# Designing a nanobody against ribonuclease VapC

The target, ribonuclease VapC from unclassified Betaproteobacteria: MKPTNDRVFIDTNVLVYLYSGDESAKKAAAISALGNGTACVTTQVLGELAHVLTKKFLLPTINVQAVVREVCDACEVHPVTPELIVAALRLREQYRYGFYDSLIIAGARMTGSAILYSEDMQHGQVIDGALTIQSPFAPAARQRQREYRVKARSAVKKPALRQSRR

The starting nanobody, numbered sequentially along its chain: QVQLVESGGGLVQAGGSLRLSCAASGYPIDSYIMGWFRQAPGKEREGVAAMLPLGSGRLYADSVKGRFTISRDKGKNTVYLQMDSLKPEDTATYYCAAFFISSRRNGNVQWGQGTQVTVSS

All structures and outcomes here come from model predictions rather than experiments.

## CDR3 and CDR1

The first trial changed CDR3's Ile101 to Met, and the predicted grip was looser. Isoleucine had nestled among the target's Val16, Tyr19, Leu53 and Phe57, its backbone hydrogen-bonded to Tyr19 and Gly21. The variant had no reliable pose, so perhaps a flexible, unbranched chain suits this hydrophobic pocket poorly.

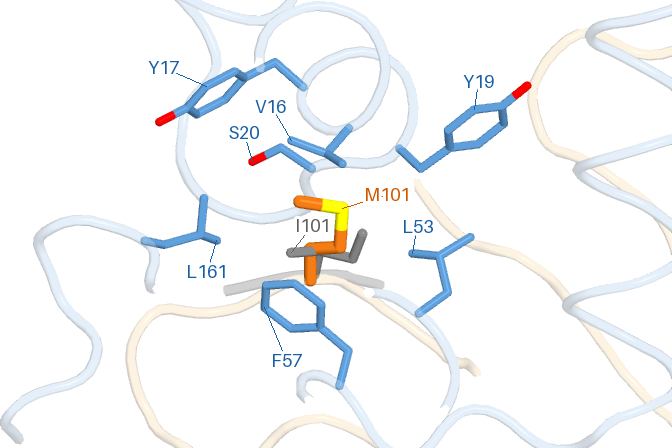
Ile101 to Met near the target's Val16, Tyr19, Leu53 and Phe57, with the old side chain gray, the new orange and target residues blue. The close-ups each come from a single predicted structure, whose polar contacts are dashed; the text follows the consensus of the predictions, so the two can differ.

Following Phe99 to Tyr and Ser102 to Leu, both in CDR3, predicted binding was reduced. Phe99 had rested against the target's Leu59, Pro60 and Asn63, while Ser102 grazed Asp22 and Phe57. No dependable pose emerged, and either the added hydroxyl or the bulkier leucine could be responsible.

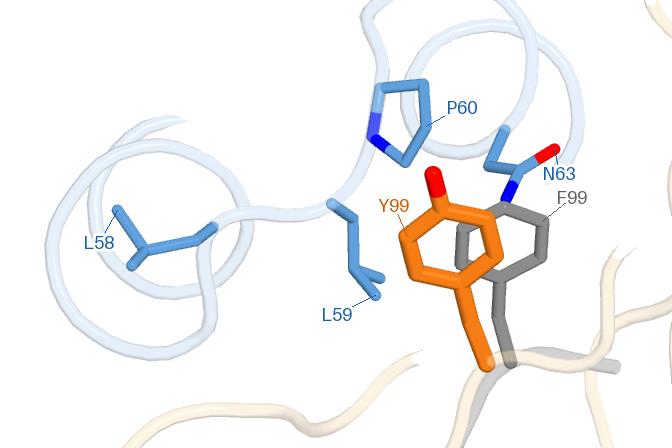
Phe99 to Tyr beside the target's Leu59, Pro60 and Asn63.

Relative to the current lead, still the starting design, Ser31 to Asn in CDR1 with Ile101 to Asp was predicted to bind worse. Ser31 had only brushed the target's Lys27. The model could not place the variant confidently. Burying a charge in Ile101's pocket seems the likelier cause, though neither edit was tried alone.

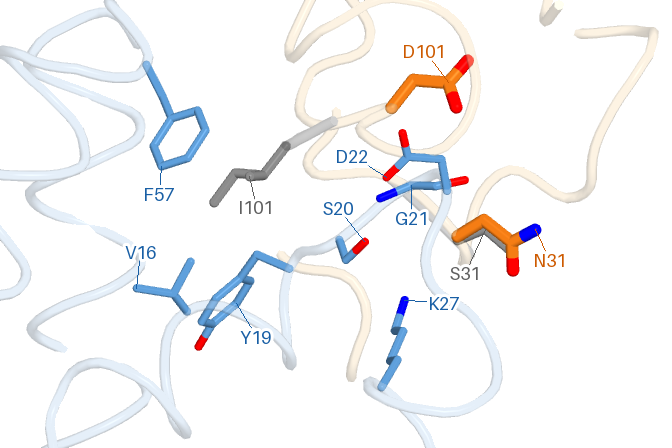
Ile101 to Asp and Ser31 to Asn, overlaid on the earlier pose, near the target's Tyr19, Lys27 and Phe57.

With Ile33 to Met in CDR1 and Phe100 to Asn in CDR3, the modelled grip was about the same. Methionine kept contact with the target's Tyr19 and traded Asn63 for Leu59, while asparagine made lighter contact with Gly21. The binder's Ile101 also reached the target's Leu59, but lost Val16 and its backbone bond to Tyr19. Neither edit was kept.

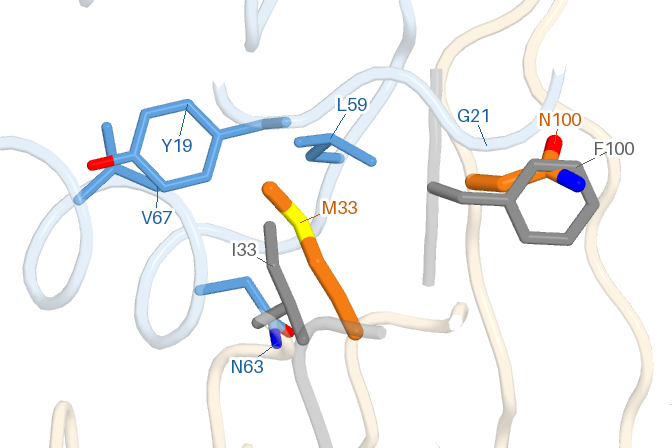
Ile33 to Met and Phe100 to Asn near the target's Tyr19, Gly21, Leu59 and Asn63.

## CDR2 and the target's helices

After Gly55 to Ser and Leu59 to Pro in CDR2, computed binding weakened. Gly55's backbone had hydrogen-bonded to the target's Glu70, and the binder's Leu59 had lain against Ile62, Gln65 and Ala66. The variant found no convincing pose. Both edits restrict the backbone, which may have distorted the loop.

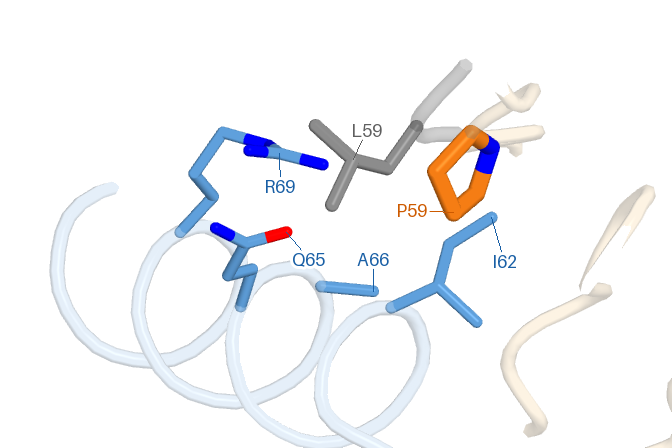
Leu59 to Pro beside the target's Ile62, Gln65, Ala66 and Arg69.

Against the current lead, Leu54 to Lys in CDR2 with Ser102 to Asn was expected to bind less well. Leu54 had touched the target's Leu18, Tyr19, Ile31 and Glu70. This mostly hydrophobic patch may disfavor lysine, but without a trustworthy pose, the larger residue at 102 remains a suspect too.

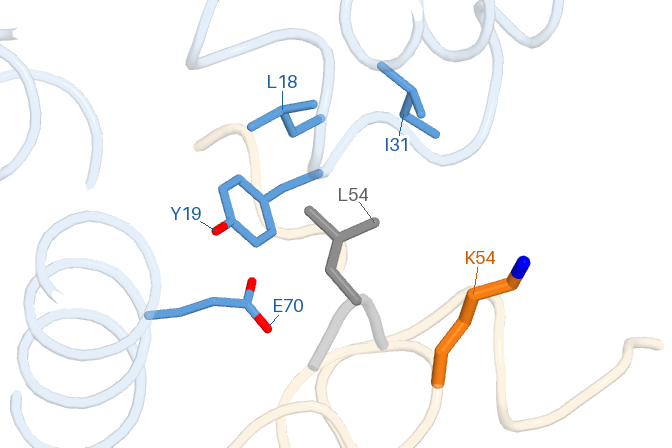
Leu54 to Lys, overlaid on the earlier pose, near the target's Leu18, Tyr19, Ile31 and Glu70.

The variant carrying CDR2's Gly57 to Thr and Ile101 to Leu had a tighter predicted grip. Where glycine had made no lasting contact, threonine leaned against the target's Glu70 and hydrogen-bonded to it. Leu101 kept the pocket hydrophobic, holding the target's Tyr19 and Phe57 and gaining Leu59, while losing Val16, Leu53 and the backbone bond to Tyr19. The pair, sharing the credit, became the current lead.

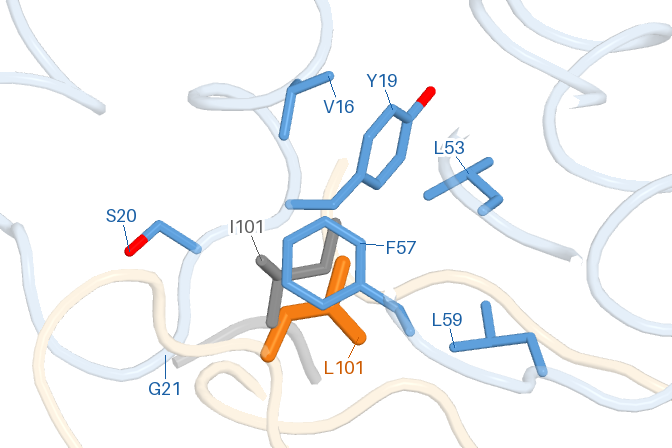
Ile101 to Leu among the target's Val16, Tyr19, Leu53, Phe57 and Leu59.

Following the binder's Leu59 to Gly, predicted binding was enhanced. Leucine's contacts with the target's Ile62, Gln65 and Ala66 gave way to faint ones with Ile62, Ala66 and Arg69. Lost contact does not explain a gain, though glycine may relieve crowding or backbone strain. The edit was carried forward.

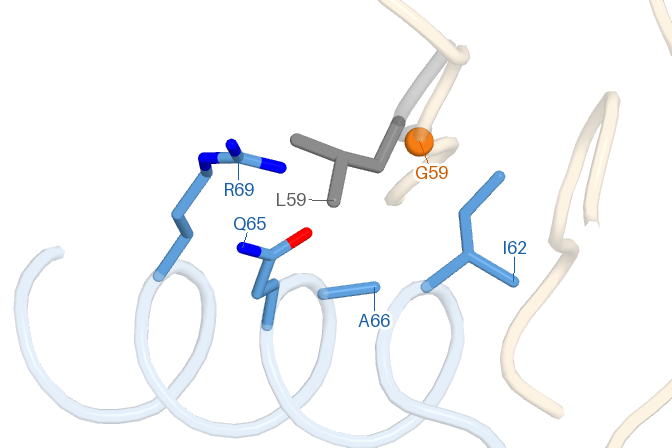
Leu59 to Gly facing the target's Ile62, Gln65, Ala66 and Arg69.

Compared with the current lead, Ser31 to Asn with Gly59 to Leu was predicted to bind worse. Residue 31 skimmed the target's Gly21 either way. Leucine regained its old contacts, while the binder's Phe99 lost the target's Leu59. Since this reversed the previous edit, leucine is the likely culprit.

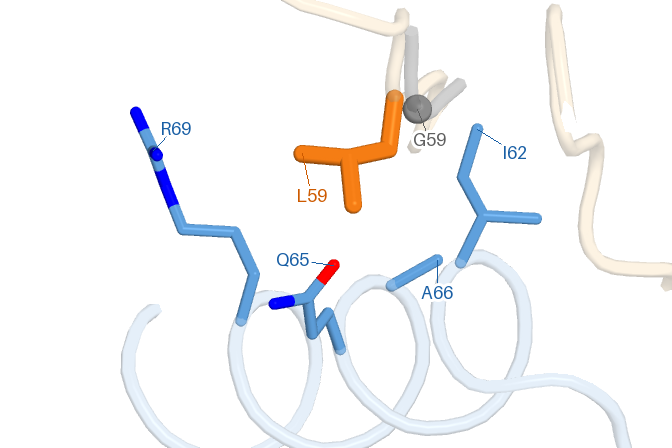
Gly59 to Leu facing the target's Ile62, Gln65, Ala66 and Arg69.

With Ser31 to Val and Thr57 to Glu, the computed grip was far looser. Valine, like serine, only grazed the target's Gly21. Glutamate touched Arg69 and Glu70 but lost threonine's hydrogen bond and sat close to Asp73. Repulsion from this acidic stretch is a plausible cause.

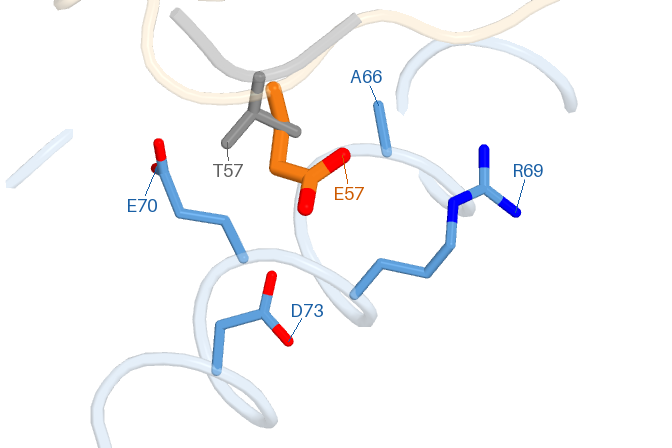
Thr57 to Glu near the target's Arg69, Glu70 and Asp73.

## The central contacts and their surrounding loops

Following Ile33 to Leu and Ser102 to Val, predicted binding fell sharply. In the current lead, Ile33 touched the target's Asn63 and Ser102 hydrogen-bonded to Asp22. The variant lacked a credible pose. Valine cannot make that bond and may crowd the loop, but leucine's different shape could also matter.

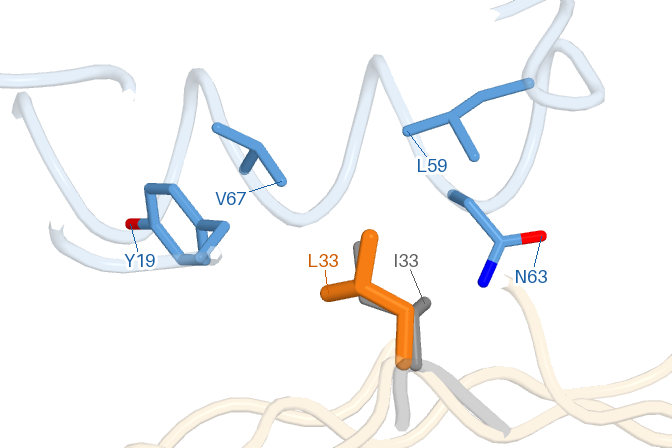
Ile33 to Leu near the target's Tyr19, Leu59 and Asn63.

Relative to the current lead, Phe99 to Val alone was predicted to bind far worse. Valine kept the target's Leu59 and reached Asn63, but gave up Pro60. Elsewhere, contacts reshuffled, and the binder's Thr57 lost its bond to Glu70. The broad ring probably covers this nonpolar loop better than valine can.

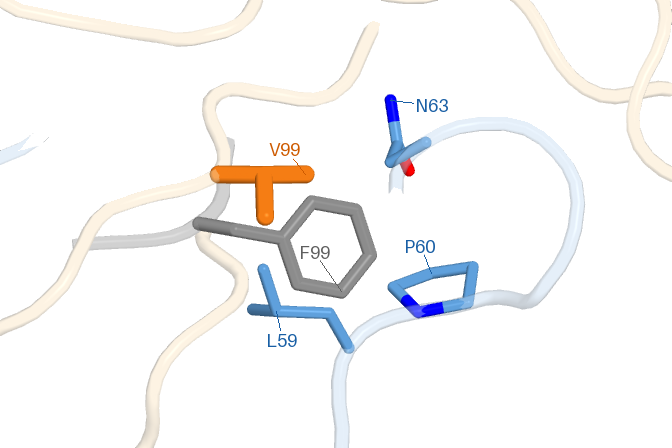
Phe99 to Val beside the target's Leu59, Pro60 and Asn63.

The variant combining CDR2's Leu52 to Ala with CDR3's Arg105 to Phe and Gly107 to Thr had a tighter modelled grip. Alanine kept the target's Ala66 and Glu70, and as the pose shifted, the binder's Ile33 took over its Val67 contact. Arg105 had merely brushed Asp22, whereas phenylalanine lay against Lys56 and Phe57. Unlike glycine, Thr107 engaged the target, bonding to Phe57's backbone and touching Leu59. All three edits were kept, their separate contributions unknown.

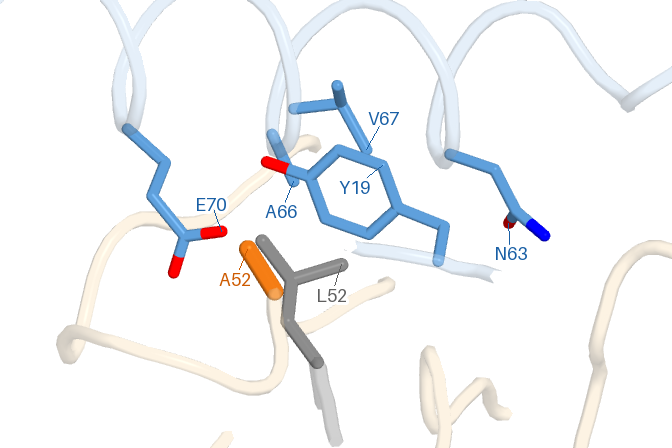
Leu52 to Ala near the target's Ala66, Val67 and Glu70.

After Thr57 to Lys and CDR3's Arg104 to Met, predicted binding was essentially unaltered. Lysine formed a salt bridge with the target's Asp73, but gave up threonine's hydrogen bonds to the Ala66 and Glu70 backbone, perhaps an even trade. Neither residue at 104 made steady contact. The current lead stayed.

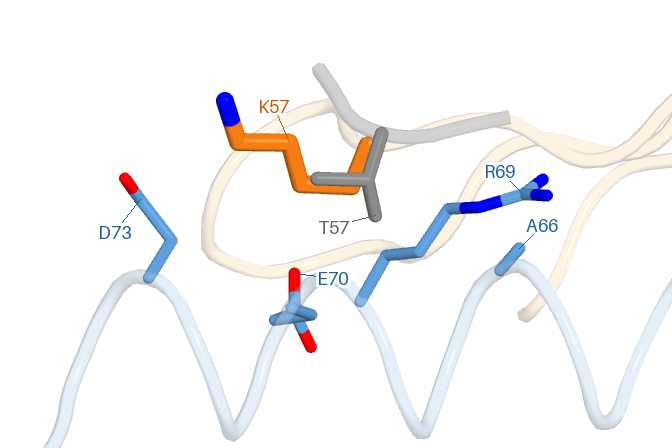
Thr57 to Lys near the target's Ala66, Arg69, Glu70 and Asp73.

Against the current lead, Phe100 to Asn with Ser102 to Gly was expected to bind better. Asparagine preserved contact with the target's Gly21, while glycine only skimmed Asp22, which serine had pressed against. The binder's Leu54 gained Tyr19, and Thr57 switched its hydrogen bonding to Asp73. Local contacts do not explain the gain, though glycine may let CDR3 settle more easily. Both edits were kept.

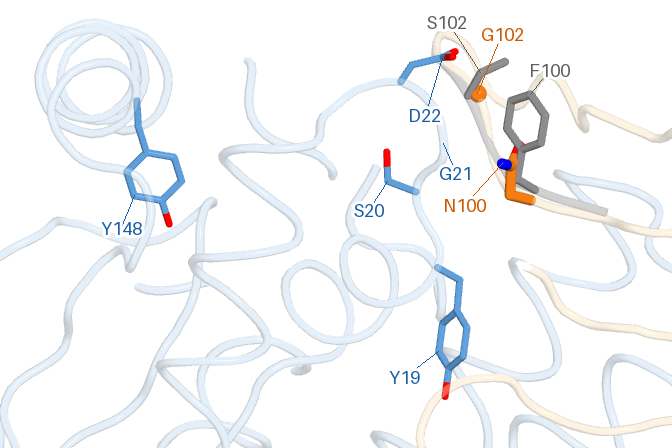
Phe100 to Asn and Ser102 to Gly near the target's Gly21 and Asp22.

## What VapC wants from a binder

That last variant was the best overall, with a confidently modelled interface and far better predicted binding than the start: QVQLVESGGGLVQAGGSLRLSCAASGYPIDSYIMGWFRQAPGKEREGVAAMAPLGSTRGYADSVKGRFTISRDKGKNTVYLQMDSLKPEDTATYYCAAFNLGSRFNTNVQWGQGTQVTVSS

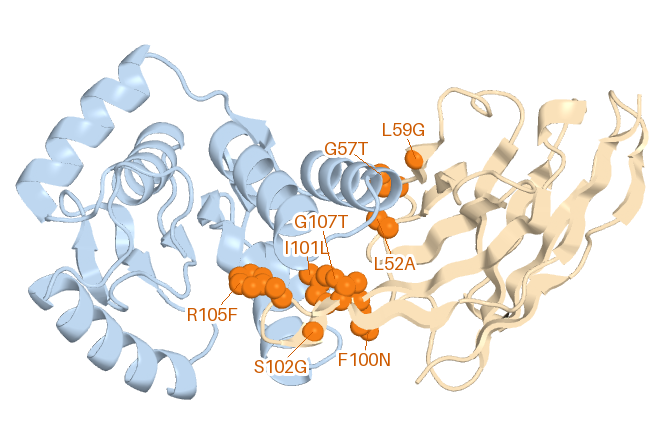
The final complex, with the target pale blue, the binder pale orange and changed side chains as orange spheres.

The predictions favor a hydrophobic core on the binder: leucine at 101 in the target's Tyr19 and Phe57 pocket, phenylalanine at 99 over Leu59 and Pro60, and Ile33 and Leu54 against Tyr19. Around it, they favor Phe105 beside the target's Lys56 and Phe57, and hydrogen-bonding threonines at 57 and 107. Small residues suited binder positions 52, 59 and 102, although only Gly59 was tested alone.

They disfavor methionine at 101, valine at 99 and leucine at 59. Paired edits also caution against charges at 54 or 101, anything larger than serine at 102, and an acidic residue at 57, facing the target's Glu70 and Asp73.